The target was a bacterial CoA-binding domain-containing protein: MHPEHFLFTGTEGGHMSQSPGQLNSGGDAACELPRGNPPEEQIRRLLGEIRSVAIVGISDKPERDSYRVAAYLQRQGYYILPVNPNVSEVLGEKAYRQLTELPEKPDAVVVFRRPDAVPEIVEQARQVGAKILWLQLGIVNNAAADKARAAGMIVVQNRCIMQDHLRLQTALPDP

The starting nanobody, numbered sequentially along its chain, was: QVQLQESGGGLVQPGGSLRLSCAASGTLSSIPRIGWYRQAPGKERELVASINRKGYANYAESVEGRFTISRDNVKNTLYLQMNSLKPEDTAMYYCRDNRKPSWGQGTQVTVSS

Here is the predicted structure of the unmutated complex.
Amino acid sequence: MHPEHFLFTGTEGGHMSQSPGQLNSGGDAACELPRGNPPEEQIRRLLGEIRSVAIVGISDKPERDSYRVAAYLQRQGYYILPVNPNVSEVLGEKAYRQLTELPEKPDAVVVFRRPDAVPEIVEQARQVGAKILWLQLGIVNNAAADKARAAGMIVVQNRCIMQDHLRLQTALPDP
Amino acid sequence: QVQLQESGGGLVQPGGSLRLSCAASGTLSSIPRIGWYRQAPGKERELVASINRKGYANYAESVEGRFTISRDNVKNTLYLQMNSLKPEDTAMYYCRDNRKPSWGQGTQVTVSS
Repeated sequence: MHPEHFLFTGTEGGHMSQSPGQLNSGGDAACELPRGNPPEEQIRRLLGEIRSVAIVGISDKPERDSYRVAAYLQRQGYYILPVNPNVSEVLGEKAYRQLTELPEKPDAVVVFRRPDAVPEIVEQARQVGAKILWLQLGIVNNAAADKARAAGMIVVQNRCIMQDHLRLQTALPDP
Repeated sequence: QVQLQESGGGLVQPGGSLRLSCAASGTLSSIPRIGWYRQAPGKERELVASINRKGYANYAESVEGRFTISRDNVKNTLYLQMNSLKPEDTAMYYCRDNRKPSWGQGTQVTVSS
């Protein structure tokens, strides 16, 4: 099931920016269509290769999408690194105030924050050596994505990692 | 780098019990979250249970209430106590640091009358 947006051609139903991330009030990043998303086959491989996932903007409230996505990933065997200065613990894991305070390098950074917060997250992700930046549904910032790609990161924008994982039925890698 | 070795599998009748062990070559407490996975013939591997340093555990729905994961950081060993075993639990079982892509040899569990 692909996200479906009134602005996106052929994208299946996600839903127009119903996420906690609000479209950027700057008028450019929030209204943009995402550029440079990897093809579905590359997304399938990425989901099978990553093991640790930092989740920026995660809530400790079970009814929130950021919590539900994190819980799903944890049940699939991913190691979750919660990042939110207003939360101390999520899903049994200590939460950190920012990416640069993480005790280890995450493979992927999943973002549940407004598009205008993404540039700072990109810089922090670069500093910690993350390989993948994943902006959840409704979150697009092509300028920040370009900078992340220039630093060697793979960037996915405006997609739900849980929905993609469910749809692609990614197997854990064989030894 | 901590290496992990599975043991304790075997043949057991339905309703029986087994305890799997996962011996760590180094300091188990250096692994923030470690899990037991299984792969039945013709199926994809799935997480069965995982546990963090503080003892916070997760279980697959299919095993909750029957299986218990625990870690002994003094003995550097992770355990999976499997009770009320069913034929559907037949699989190769693996322990793994949730951050790492590699798999050990596993230990076979077979539940059959």

Every structure and binding outcome described here was computed, not measured.

The first variant, Y59->W + P101->K, replaced a CDR2 tyrosine with no lasting target contact and a CDR3 proline that grazed target R51 and P173. It yielded a binder predicted to grip more firmly than the starting design, and became the incumbent. W59 made a backbone hydrogen bond to target R75, while K101 lay against target E49 and R51, perhaps attracted by the glutamate. Either substitution could have supplied the gain.

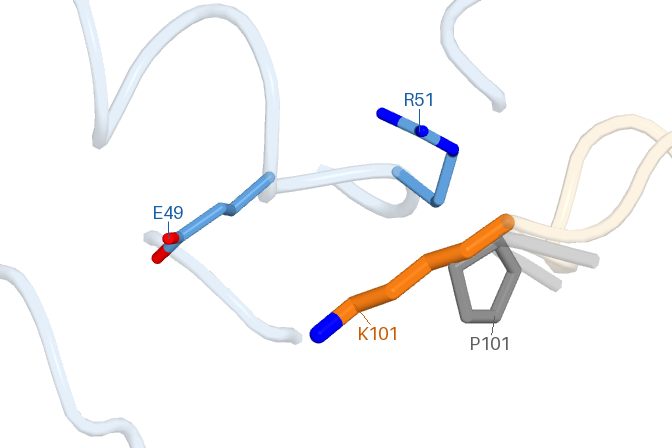
P101->K beside target E49 and R51, with the old side chain gray, the new one orange and target residues blue. Dashes in these pictures mark polar contacts in a single prediction; only those that persist from model to model count as bonds in the text.

P32->R + S50->D changed a CDR1 proline resting on target Y79 and a CDR2 serine with no regular partner. Against the incumbent, it likely lost heavily on binding. No reliable pose emerged. Losing the rigid proline against the aromatic ring, or adding charge near the interface, may have been responsible.

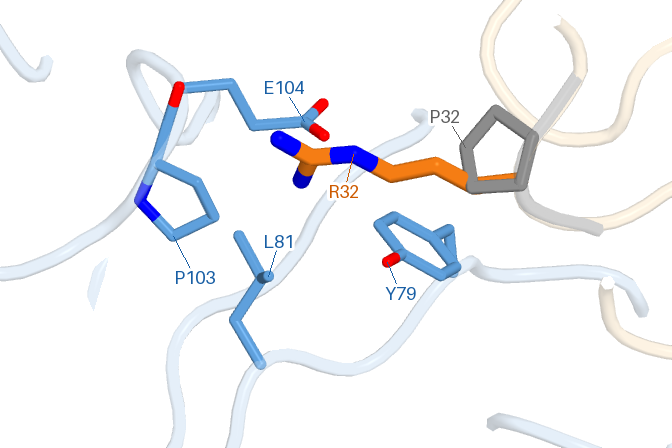
P32->R overlaid on the earlier pose, near target Y79, L81, P103 and E104.

R33->K + K54->R exchanged two basic residues: CDR1 R33 touched target Q74 and Y79 and formed a salt bridge with target E93, while CDR2 K54 paired with target E89. Where these substitutions were made, predicted affinity fell sharply. The binder could not be placed with confidence. Both charges were conserved, so side-chain shape probably mattered in at least one position.

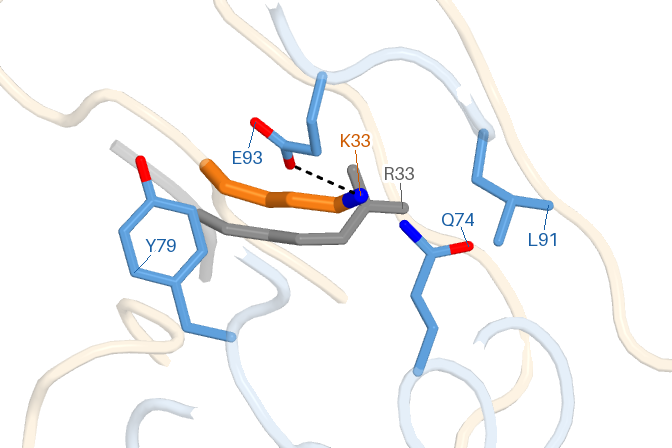
R33->K among target Q74, Y79, L91 and E93.

Y56->F + K100->H altered a CDR2 tyrosine lying on target G92 and a CDR3 lysine that brushed target R51. The computed effect on binding, judged against the incumbent, was a large reduction. The binding mode was unresolved, leaving the lost hydroxyl and the lost lysine both under suspicion.

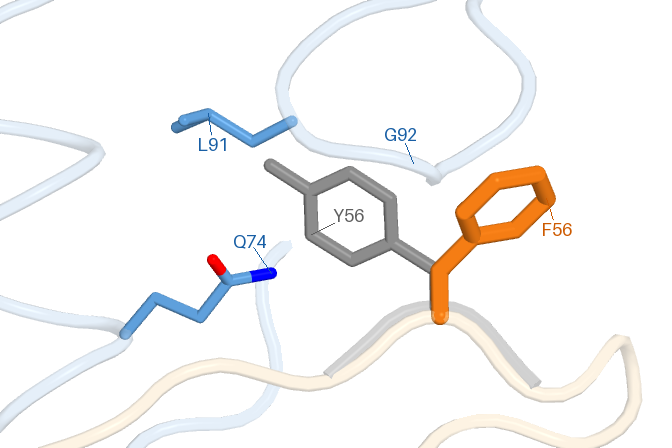
Y56->F overlaid on the earlier pose, near target Q74, L91 and G92.

N58->P + K101->H replaced a CDR2 asparagine hydrogen-bonded to target Q74 and the lysine beside target E49 and R51. This variant's affinity was estimated to be far below the incumbent's. Both new residues kept the same neighbours, but the hydrogen bond was gone. Proline may have strained the backbone, or histidine may have suited the glutamate less well.

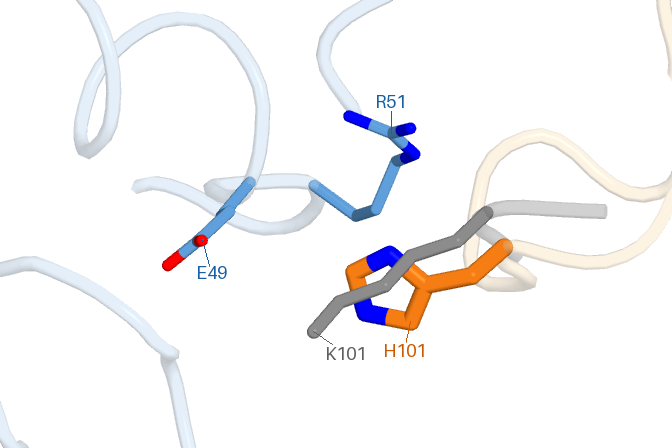
K101->H next to target E49 and R51.

N98->I + K101->P changed a CDR3 asparagine in faint contact with target R51, G77 and Y79, and returned the lysine on target E49 and R51 to proline. Computationally, this binder bound favorably compared with the incumbent, and took its place. I98 settled on target Y79, P101 only skimmed target R51, and binder Y37 lost its hydrogen bond to the backbone of target G77. Hydrophobic packing on the ring plausibly outweighed the losses, though neither substitution was tried alone.

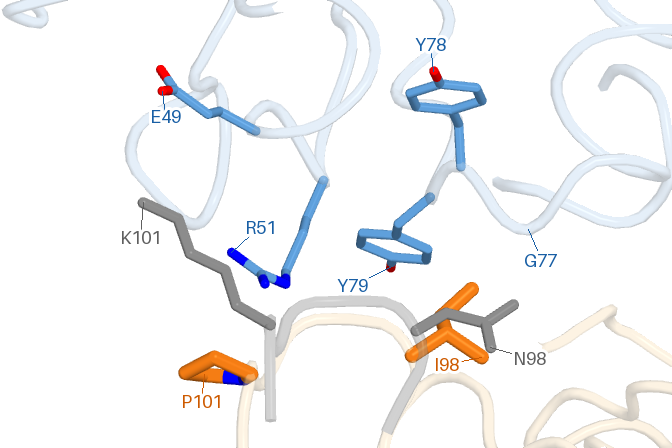
N98->I + K101->P with target E49, R51, G77, Y78 and Y79.

K54->S + Y56->I replaced the lysine paired with target E89 and the tyrosine covering target L91 and G92. It yielded a binder expected to grip far less firmly than the incumbent. There was no dependable pose, but branched isoleucine may have been a poor replacement for a flat ring lying over glycine.

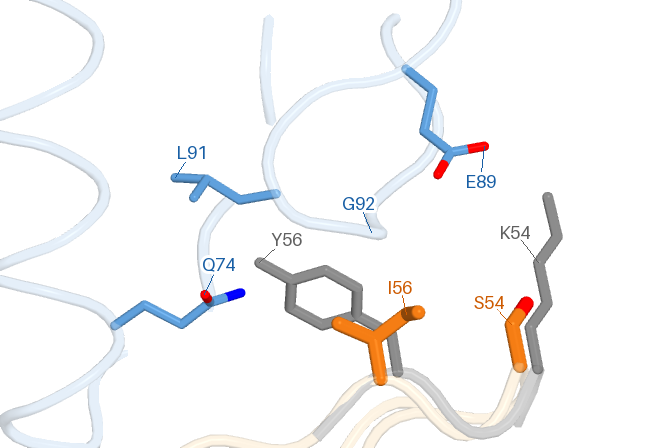
K54->S + Y56->I near target Q74, E89, L91 and G92.

P32->R + Y56->N changed the proline on target Y79 and the tyrosine on target L91 and G92. Against the incumbent, it likely lost on binding by a wide margin. Its placement was uncertain. Both substitutions traded a ring for a more polar side chain, which could have weakened packing at either site.

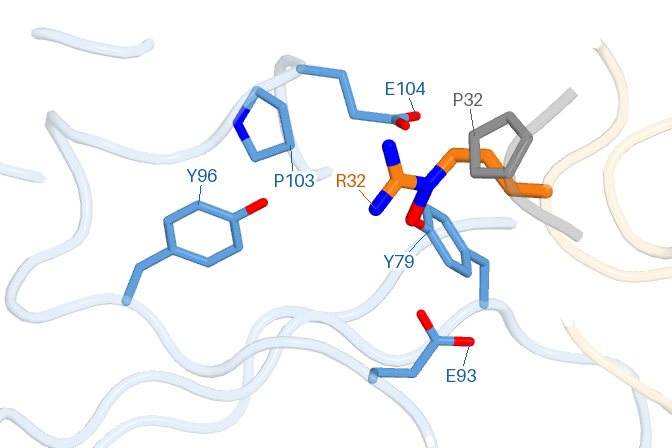
P32->R with target Y79, E93, Y96, P103 and E104.

N52->R + Y56->I replaced that tyrosine along with a CDR2 asparagine hydrogen-bonded to the backbone of target G92. With this pair, modelled affinity dropped steeply from the incumbent's. No convincing complex formed. Arginine may have been too long for the asparagine's place, although the missing ring could also explain the result.

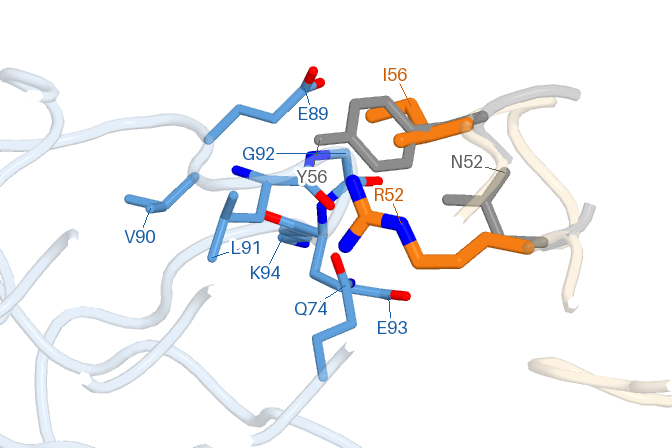
N52->R + Y56->I overlaid on the earlier pose, beside target Q74 and E89 through K94.

N58->V changed only the asparagine hydrogen-bonded to target Q74. Its predicted effect on binding was an improvement over the incumbent, and it was carried forward. V58 nestled against target Q74 and R75, while binder R33 lost contact with target Q74. The hydrogen bond thus appeared dispensable. Valine probably suited the aliphatic parts of these long side chains without constraining the backbone as proline would.

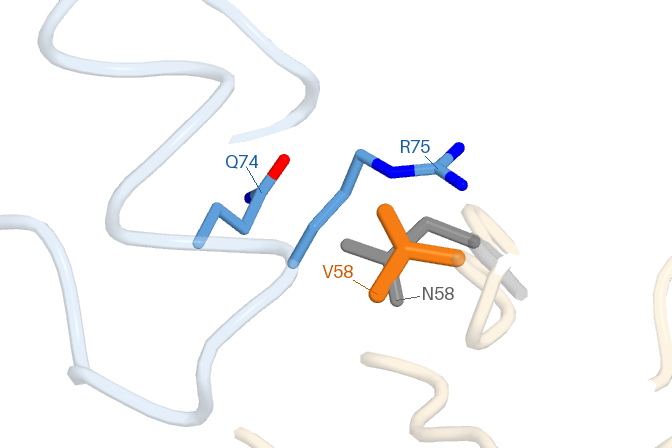
N58->V beside target Q74 and R75.

Y56->R + V58->E put charges in place of the tyrosine on target G92 and the valine on target Q74 and R75. Affinity was estimated to be much lower than the incumbent's. Without a trustworthy pose, there was no evidence that the glutamate paired with target R75. Burying either charge may have been costly.

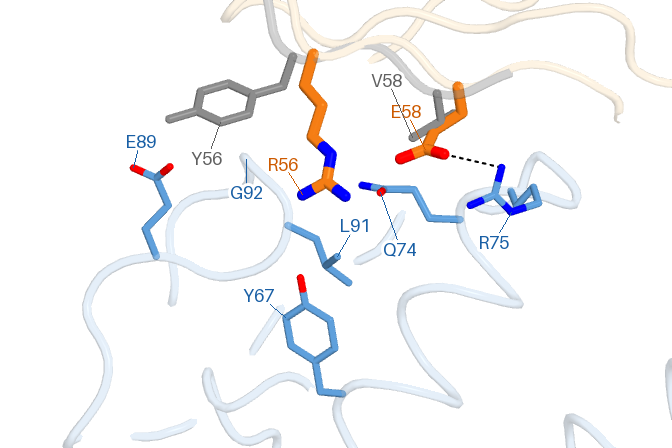
Y56->R + V58->E among target Y67, Q74, R75, E89, L91 and G92.

Y56->Q + R99->D changed the tyrosine on target G92 and a CDR3 arginine that leaned on target Y79 and formed a salt bridge with target E104. Computationally, this binder bound very unfavorably compared with the incumbent. Its position was unresolved, but aspartate might have repelled target E104, compounding any cost of losing the ring.

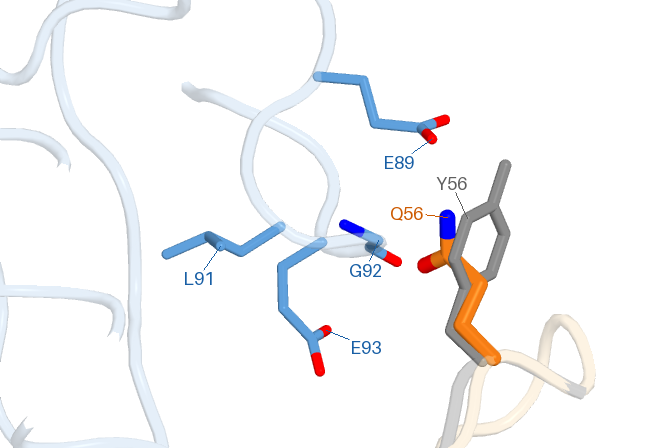
Y56->Q overlaid on the earlier pose, near target E89, L91, G92 and E93.

R96->W + K100->Q removed two CDR3 positive charges, an arginine close to the like-charged target R51 and a lysine just reaching it. This yielded a binder predicted to grip far less firmly than the incumbent. W96 grazed target R51, Q100 made a backbone hydrogen bond to it, and binder L47 gained contact with target R75. Binder I98 shifted from target Y79 to target R51, which binder P101 no longer touched. That rearrangement may have outweighed any relief from repulsion.

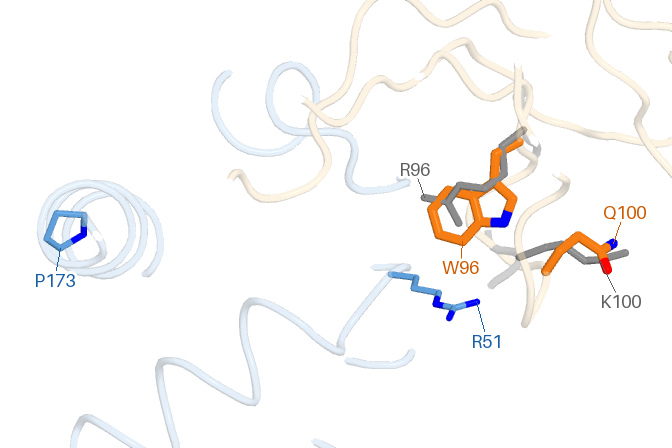
R96->W + K100->Q with target R51 and P173.

W59->Q + I98->F replaced the tryptophan, by then only lightly touching target R75, and the isoleucine on target Y79. Against the incumbent, it likely lost badly on binding. Q59 stayed marginal, F98 spread across target G77, Y78 and Y79, and binder L47 reached target R75. However, binder R99 lost its salt bridge to target E104, and binder P101 left target R51. The larger ring may have displaced CDR3, though the tryptophan's share was unknown.

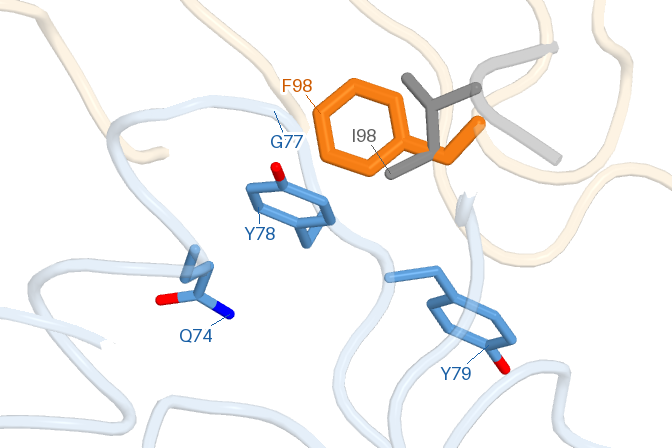
I98->F beside target Q74, G77, Y78 and Y79.

Y56->W + R99->Y enlarged the ring on target G92 and replaced the arginine engaging target Y79 and E104. Where both were made, predicted affinity sank far below the incumbent's. No clear pose was found. Tyrosine could not have kept the salt bridge, and tryptophan may have been too bulky.

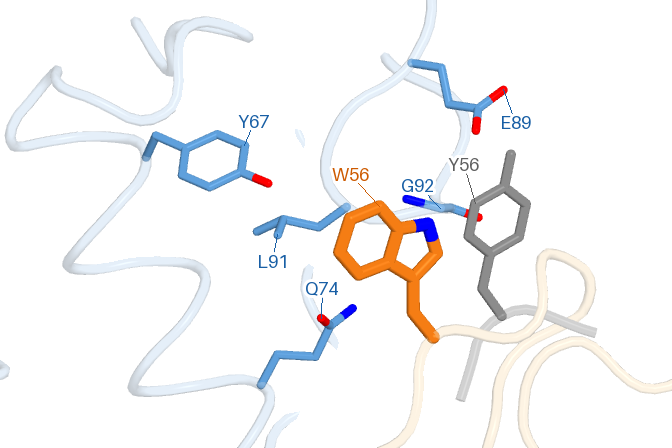
Y56->W among target Y67, Q74, E89, L91 and G92.

K54->S + S102->D changed the lysine paired with target E89 and a CDR3 serine with no consistent contact. The computed effect on binding was about neutral, and the incumbent stayed. S54 brushed target G92, D102 found no partner, and binder V58 lost contact with target R75. Unless the aspartate compensated, the salt bridge contributed little, pointing to Y56->I as the likelier problem in K54->S + Y56->I.

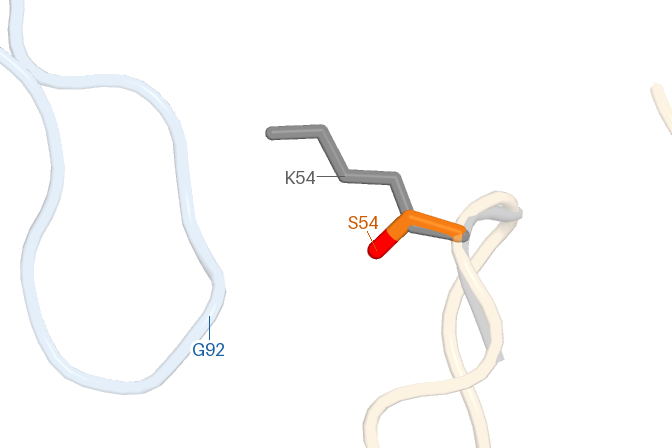
K54->S near target G92, with the old binder overlaid on the new pose.

R33->N + N52->Y replaced the arginine engaging target Y79 and E93 and the asparagine bonded to the backbone of target G92. Affinity was estimated to be far lower than the incumbent's. The complex could not be modelled reliably. The shorter, neutral N33 presumably forfeited the salt bridge, and Y52 may have crowded the target loop.

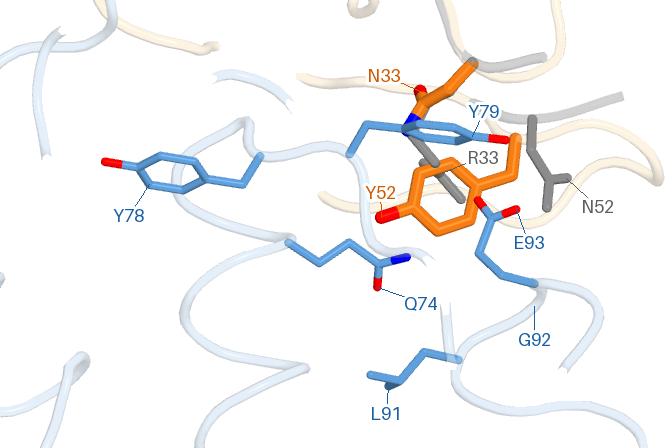
R33->N + N52->Y overlaid on the earlier pose, near target Y79, L91, G92 and E93.

The best design carried N58->V + Y59->W + N98->I, had a confidently modelled interface, and was predicted to bind far better than the starting nanobody: QVQLQESGGGLVQPGGSLRLSCAASGTLSSIPRIGWYRQAPGKERELVASINRKGYAVWAESVEGRFTISRDNVKNTLYLQMNSLKPEDTAMYYCRDIRKPSWGQGTQVTVSS

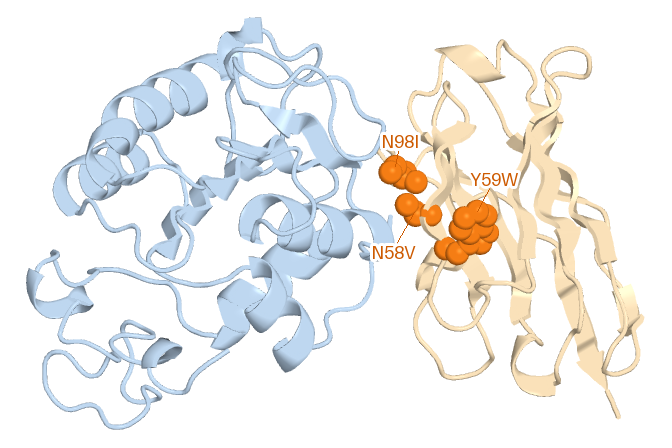
The final complex, with the target pale blue, the binder pale orange and side chains that differ from the start as orange spheres.

Overall, the predictions favored a binder that surrounded target Y79 with P32, R33, an aliphatic I98 and R99, the two arginines also pairing with target E93 and E104. In CDR2 they favored asparagine at 52 and tyrosine at 56 against target G92, and a small hydrophobic residue at 58 against target Q74 and R75, valine there being the only gain traced to a single substitution. Binder W59 accompanied a gain without keeping a clear contact, and binder K54 appeared replaceable. Framework Y37, E44 and L47 met target L172, A171 and Q76/G77 respectively, but were never varied.

The predictions disfavored every variant that replaced binder P32, R33, N52, Y56 or R99, even conservatively, as well as those with proline or glutamate at 58, phenylalanine at 98, or R96->W + K100->Q. All of those losses came from paired substitutions, so the case against any single one remained an inference.